Scientist: The target is a pentapeptide repeat-containing protein from Cyanophyceae.

Target sequence: MTAEELLKRYAAGERDFSGVDLEGVDLSGADLSGANLSRANLLAADLSGANLSRVNFTYAKLSLAKFIGATLEDANVAETSVVGTSFENANLRGVSGSFGHAHGCFFHNTIGRSGEIFVGPDSIEG

Starting minibinder: QKKKIKLTKNTIEQEKKFKKLSKDLTKELVKELKKGSPKSMKKAKLILNDLKDMEEFFAKVNKNNQ

Backbone model:
Amino acid sequence: MTAEELLKRYAAGERDFSGVDLEGVDLSGADLSGANLSRANLLAADLSGANLSRVNFTYAKLSLAKFIGATLEDANVAETSVVGTSFENANLRGVSGSFGHAHGCFFHNTIGRSGEIFVGPDSIEG
Amino acid sequence: QKKKIKLTKNTIEQEKKFKKLSKDLTKELVKELKKGSPKSMKKAKLILNDLKDMEEFFAKVNKNNQ
Repeated sequence: MTAEELLKRYAAGERDFSGVDLEGVDLSGADLSGANLSRANLLAADLSGANLSRVNFTYAKLSLAKFIGATLEDANVAETSVVGTSFENANLRGVSGSFGHAHGCFFHNTIGRSGEIFVGPDSIEG
Repeated sequence: QKKKIKLTKNTIEQEKKFKKLSKDLTKELVKELKKGSPKSMKKAKLILNDLKDMEEFFAKVNKNNQ
């Protein structure tokens, strides 16, 4: 699925995008708040600056994705794959769930789950 | 011509990260396989899937840049 097709369907009111293939797509600046992206393939996708508040990412592939400056406030990240994923300047306040596989993620000026600020740059444990 | 996956500064950076990550994940995979517990084998599968997915992605990137 292309970013253009996704955003057109989202603007039309669609919210269930579970399992979609968005590998390597440019979704920078997109508003996808409240979307269901469970099990989606977002490997190497660019979601920088996106509004991903309350997004369901459960079981999604987020490895190599960029969330630089994105808000994921209250998103669900349970069982996600986050290998080499950047959360620089991202807002993760209130995220639920635990990553399924994490390795080499980047945190720099990132707001954490409880509102704590990771000054970084840091990587999270695998 | 096929759609070129843009070799942005980010994509080049991610390929460098992938080479380091691949080496690290392979070491982790071997450690989990040696443990052999059901929990370790589940983690080994996740590691292997991440390696395969990333390798396939960068194979596409390199093919599209020919």

All structures and binding outcomes here are computed, not measured.

What happens with the binder's Leu21 to Asn and Glu28 to Lys?

Colleague: Both sit in the first helix, Leu21 against target Val83 and Glu28 grazing target His101 and His103. The variant scores below the start and cannot be placed reliably. Losing a hydrophobic contact may be responsible, though the replacements aren't separated.

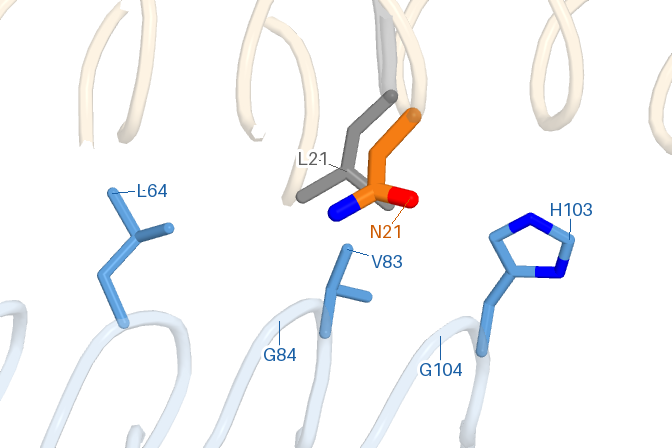
Binder Leu21 to Asn near target Leu64, Val83 and His103, with the old side chain gray, the new one orange and target residues blue. Dashes in these pictures mark polar contacts in a single prediction; a bond that most other predictions lack is treated as absent in the text.

Scientist: And Asn10 to Gln with Lys17 to Tyr?

Colleague: In that same helix, Asn10 has no lasting contact, and Lys17 brushes target Gly84 and Phe106. Predicted binding is essentially unchanged, so the start remains the running best. Gln10 hydrogen-bonds to target Lys66, while Tyr17 lies against Gly84 and Phe106 and bonds to the target's Gly104 backbone. Added contacts need not bring a predicted gain.

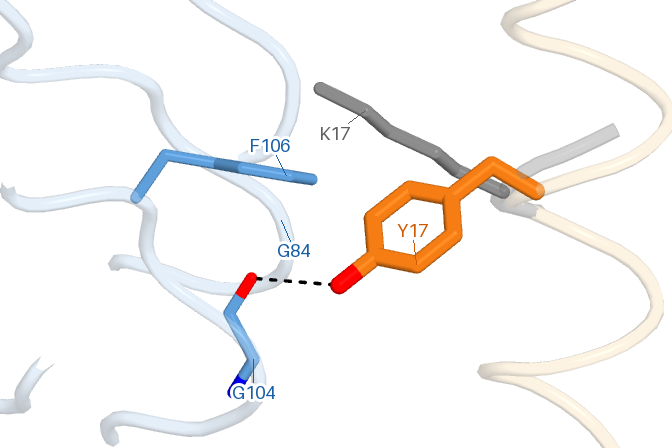
Lys17 to Tyr, with target Gly84, Gly104 and Phe106.

Scientist: What about Lys3 to Arg, Gln14 to Ala and Glu28 to Lys?

Colleague: Lys3, in the opening loop, and Gln14, in the first helix, have no stable partners, and Glu28 only skims the target histidines. This combination is predicted to boost binding and becomes the running best. Arg3 lightly touches target Asp21 and Glu23, Ala14 meets target Leu64, and Lys28 hydrogen-bonds to target His103 and the Gly126 backbone. Binder Asn10 also bonds to the target backbone, and binder Glu13 pairs with target Lys66. The helix may sit more snugly, but no single replacement can take the credit.

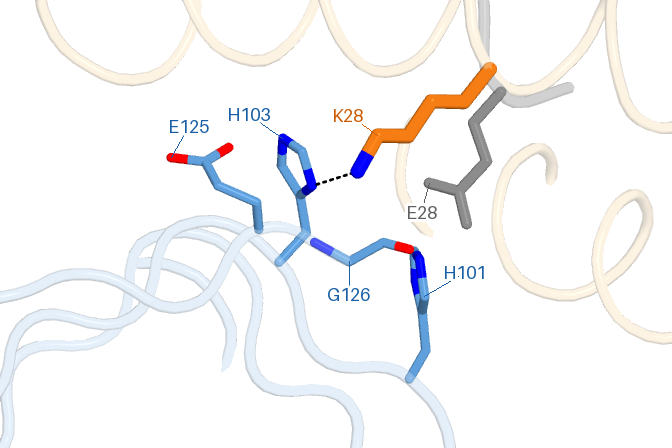
Glu28 to Lys, with target His101, His103 and Gly126.

Scientist: How does Asn10 to Tyr fare on that design?

Colleague: Asn10 now hydrogen-bonds to the backbone of target Ala44 and Ala45 and rests against Lys66. The replacement brings a predicted loss. Tyr10 bonds to the target's Ala44 and Leu64 backbone, and binder Lys6 gains a salt bridge to target Asp26, but binder Ala14 and Lys17 lose Leu64. The bulky ring probably nudges the helix away.

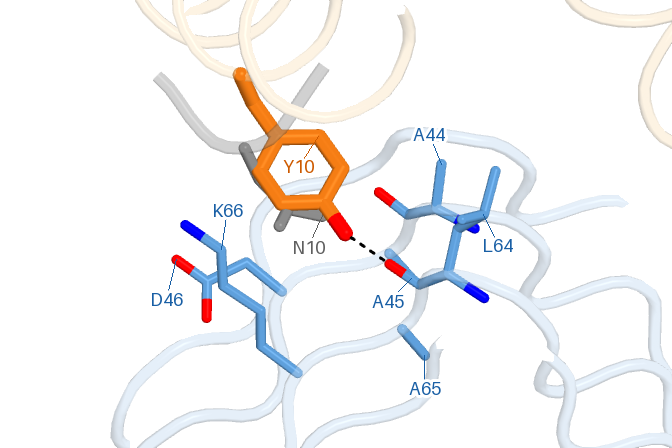
Asn10 to Tyr, with target Ala44, Ala45, Leu64 and Lys66.

Scientist: Suppose we combine Lys17 to Gln, Asp50 to Asn and Lys60 to Leu.

Colleague: Lys17 leans on target Leu64. In the second helix, Asp50 hydrogen-bonds to target Ser63, Ser81 and His101 and touches Val83, while Lys60 forms a salt bridge with target Glu23. The variant scores far below the running best, with no dependable binding arrangement. Neutralizing Asp50 or removing the salt bridge could each contribute.

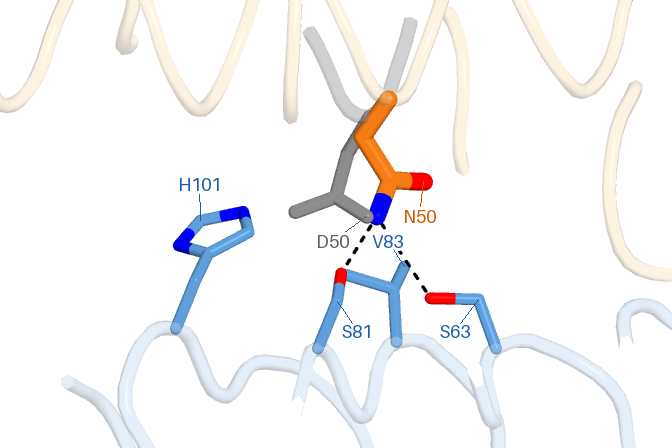
Asp50 to Asn, with target Ser63, Ser81, Val83 and His101.

Scientist: What do Arg3 to Thr and Asp24 to Tyr do?

Colleague: Arg3 has only its glancing contacts with target Asp21 and Glu23, and Asp24, in the first helix, just reaches target His103. Predicted binding is weaker. Thr3 finds no partner. Tyr24 lies against His103, but binder Lys28 loses its bond there, and binder Asp50 loses target Ser63 and Val83. The ring may disturb neighboring polar contacts.

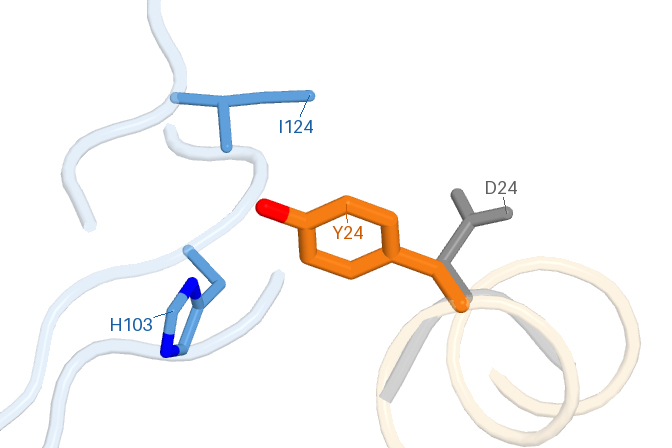
Asp24 to Tyr, with target His103 and Ile124.

Scientist: And Arg3 to Asn, Phe58 to Trp and Lys60 to Asn?

Colleague: Arg3 and Lys60 face the target's acidic patch around Glu23, and Phe58, in the second helix, touches target Leu64. The predicted loss is large, and the binder's position becomes uncertain. Removing positive charge near that patch might hurt, as might crowding Leu64 with a larger ring.

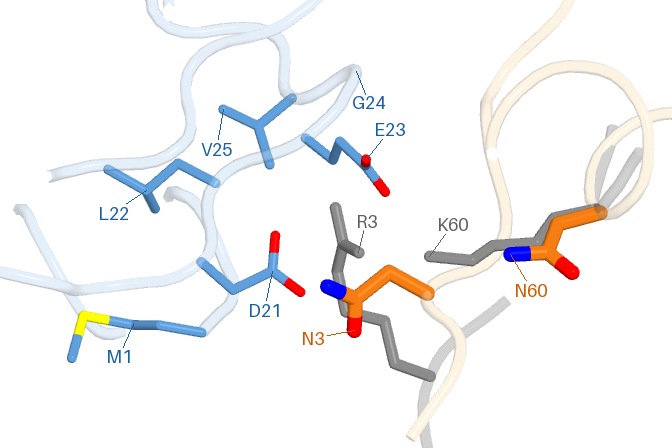
Arg3 to Asn and Lys60 to Asn, laid onto the earlier design's pose, with target Asp21 and Glu23.

Scientist: What if Lys17 to Tyr comes with Leu21 to Phe?

Colleague: Lys17 contacts target Leu64, and Leu21 contacts target Val83. Together the replacements are predicted to diminish binding sharply. Tyr17 has no lasting contact, while Phe21 spreads across target Val83, Gly84, His103 and Gly104. Tyr17 was tolerated earlier, which casts suspicion on the size of Phe21, but that was in a different background.

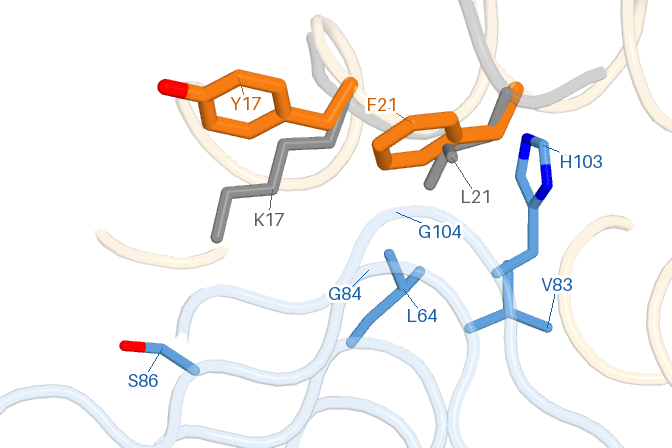
Leu21 to Phe and Lys17 to Tyr, with target Leu64, Val83, Gly84 and His103.

Scientist: How about Arg3 to Leu, Phe57 to Leu and Lys60 to Arg?

Colleague: Arg3 skims the acidic patch, and Lys60 pairs with target Glu23. Phe57, in the second helix, covers target Glu23, Gly24, Leu43 and Ala44. This variant scores below the running best. Arg60 keeps the salt bridge, but Leu3 has no partner, Leu57 reaches only Glu23 and Leu43, and binder Asn10 loses its contacts. A broad aromatic ring may cover this surface better.

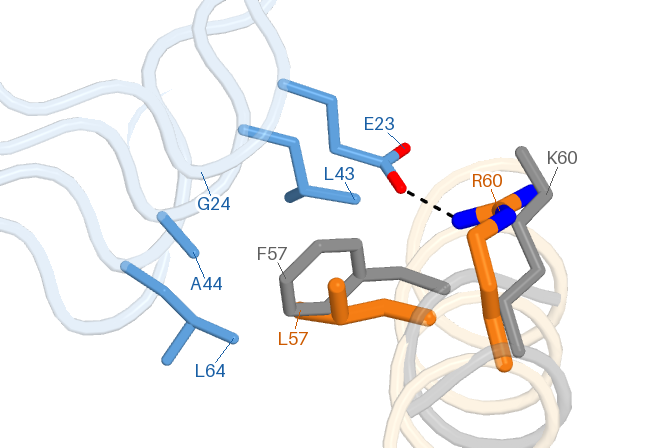
Phe57 to Leu and Lys60 to Arg, with target Glu23, Gly24, Leu43 and Ala44.

Scientist: What comes of Lys28 to Glu with Leu46 to Ile?

Colleague: Lys28 bonds to target His103 and the Gly126 backbone, and Leu46, in the second helix, rests on target His101. The pair is predicted to be tolerated, leaving the running best in place. Ile46 keeps the contact, Glu28 bonds to His101, and binder Asp24 bonds to His103, although binder Asp50 loses target Ser63. Histidine can donate or accept hydrogen bonds, which may let it accommodate either charge.

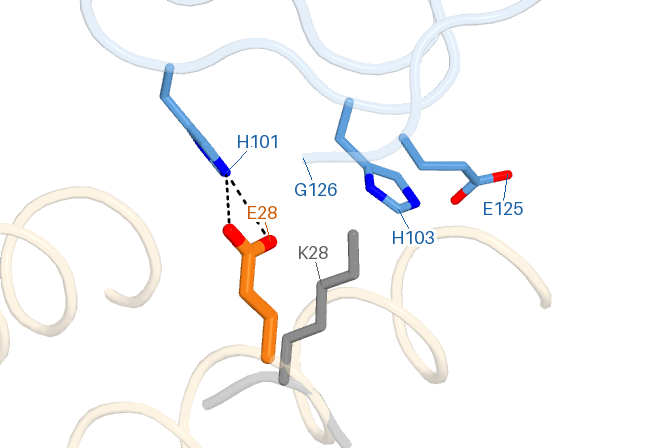
Lys28 to Glu, with target His101, His103 and Gly126.

Scientist: And Asn10 to Arg with Asp50 to Phe?

Colleague: Asn10 bonds to the target's Ala44 and Ala45 backbone, and Asp50 to target Ser63, Ser81 and His101. Predicted binding is much weaker, and no trustworthy placement emerges. Phenylalanine cannot supply those hydrogen bonds, and Arg10 might repel target Lys66, so either could be at fault.

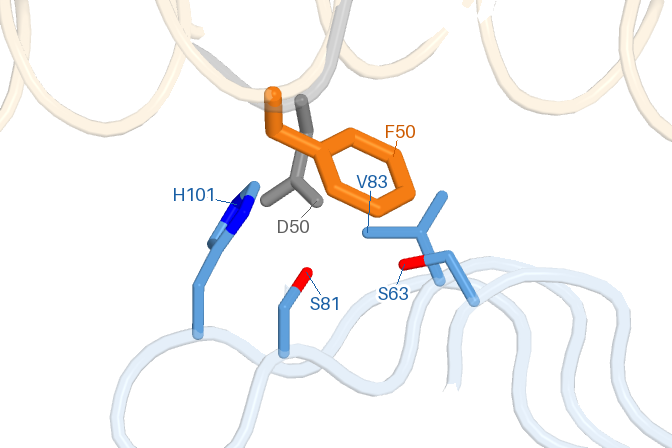
Asp50 to Phe, laid onto the earlier design's pose, with target Ser63, Ser81 and His101.

Scientist: Take Lys17 to Ser, Lys28 to Ser and Asp53 to Trp.

Colleague: Lys17 touches target Leu64, Lys28 bonds to target His103 and Gly126, and Asp53, in the second helix, forms a salt bridge with target Lys61. The set is predicted to be very damaging. Ser17 loses contact, Ser28 only grazes His103, and Trp53 lies against Lys61 without pairing with its charge. Shorter reach and the missing salt bridge may both matter.

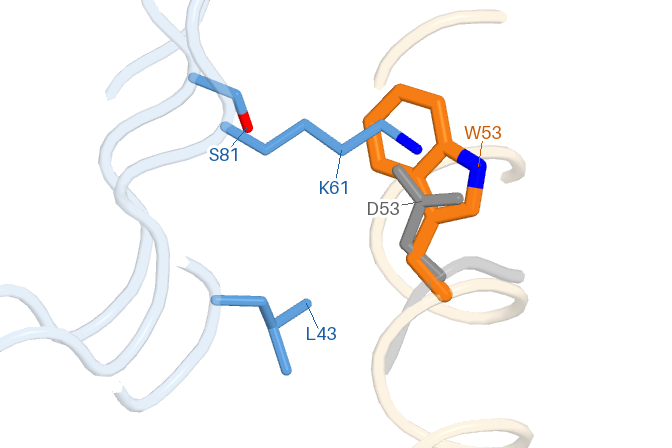
Asp53 to Trp, with target Leu43, Lys61 and Ser81.

Scientist: What about Asp24 to Glu and Lys60 to Arg?

Colleague: Asp24 makes marginal contact with target His103, and Lys60 pairs with target Glu23. The result is a predicted gain and a new running best. Glu24 hydrogen-bonds to His103 and Arg60 preserves the salt bridge, though binder Asn10 loses target Ala45. Glutamate's extra reach is a plausible reason, but Arg60 may contribute too.

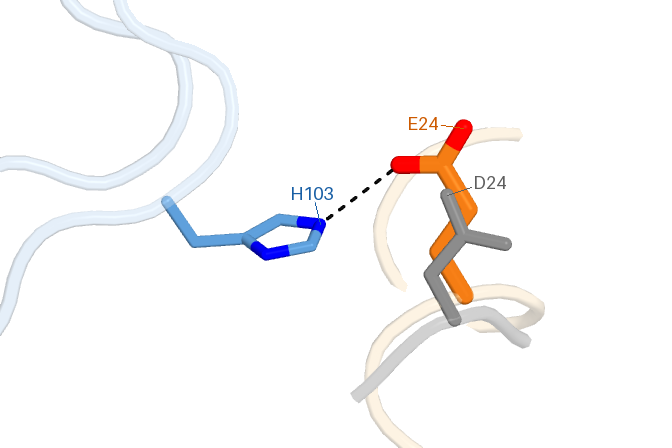
Asp24 to Glu, with target His103.

Scientist: And Lys43 to Met on top of that?

Colleague: Binder Lys43, in the second helix, has no consistent target contact. The replacement is predicted to be advantageous, and this variant becomes the running best. Met43 settles against target His101, and binder Lys28 gains a hydrogen bond to that residue. Here the gain belongs to one replacement, probably because a flexible, nonpolar side chain suits the face of the histidine ring.

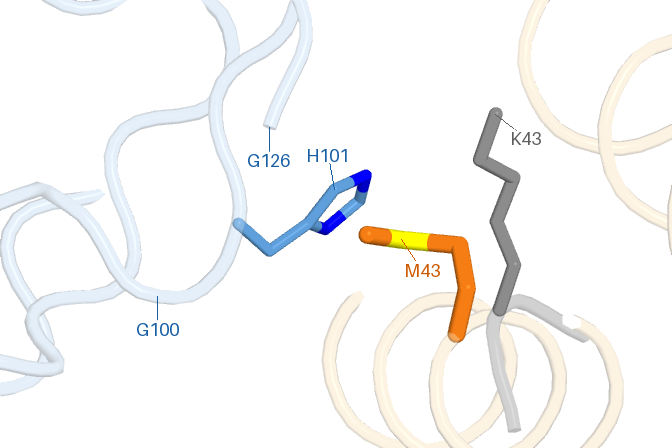
Lys43 to Met, with target Gly100, His101 and Gly126.

Scientist: What does Asp50 to Glu do?

Colleague: Asp50 still bonds to target Ser63, Ser81 and His101 and touches Val83. The variant scores far below the running best. Glu50 keeps the serine bonds but loses His101. Binder Leu46 and Ile47 also lose His101, and binder Asp53 no longer nestles against target Lys61. With the charge unchanged, the extra length probably pushes the helix out of position.

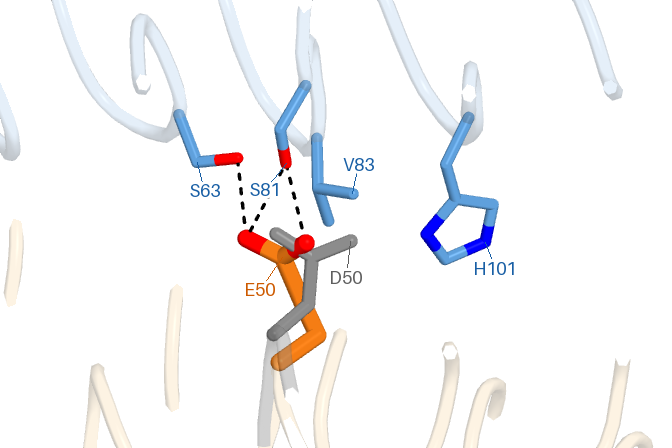
Asp50 to Glu, with target Ser63, Ser81, Val83 and His101.

Scientist: And Lys28 to Glu by itself?

Colleague: Lys28 now hydrogen-bonds to target His101. Predicted binding is about the same, so Lys28 stays. Glu28 bonds to both His101 and His103, and binder Leu25 gains target Val83, while binder Asp50 and Met54 lose close contact with His101 and Val83, respectively. These shifts may offset each other, and neither charge seems preferred here.

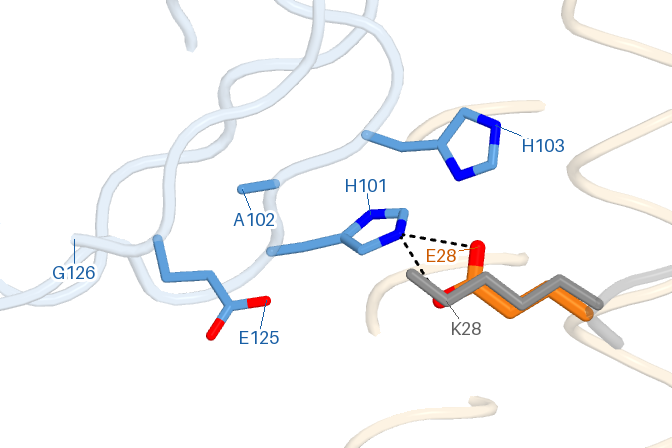
Lys28 to Glu, with target His101, His103 and Gly126.

Scientist: Which design is best overall?

Colleague: The one carrying Lys3 to Arg, Gln14 to Ala, Asp24 to Glu, Glu28 to Lys, Lys43 to Met and Lys60 to Arg. Its predicted binding is far stronger than the start's, and its interface is modelled with confidence.

Final sequence: QKRKIKLTKNTIEAEKKFKKLSKELTKKLVKELKKGSPKSMKMAKLILNDLKDMEEFFARVNKNNQ

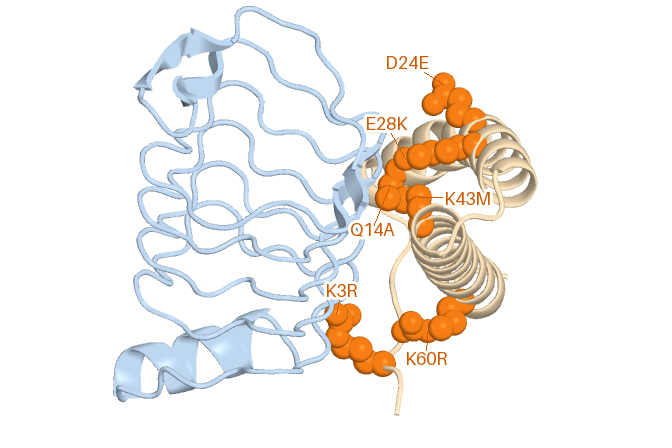
The final complex, with the target pale blue, the binder pale orange and side chains that differ from the start as orange spheres.

Scientist: So what does this target want from a binder?

Colleague: The predictions favor a short acidic side chain at binder position 50, where aspartate links target Ser63, Ser81 and His101. They favor nonpolar cover nearby: binder Met43, Leu46 and Ile47 on His101, Leu21 and Met54 on target Val83, Ala14 and Phe58 on target Leu64, and Phe57 over target Leu43 and Ala44.

Around the edges they favor complementary charges, with binder Glu13 facing target Lys66, Asp53 facing target Lys61, and basic residues at 3 and 60 near target Glu23. Binder positions 24 and 28 suit long polar side chains that reach the histidines, and a compact Asn10 suits the target backbone at Ala44.

The clearest things to avoid, by these predictions, are lengthening Asp50 and putting tyrosine at 10. Variants with large rings at 21, 24, 50 or 53, tryptophan at 58, or lost salt bridges also score lower, but each carries other replacements, so those warnings are less certain.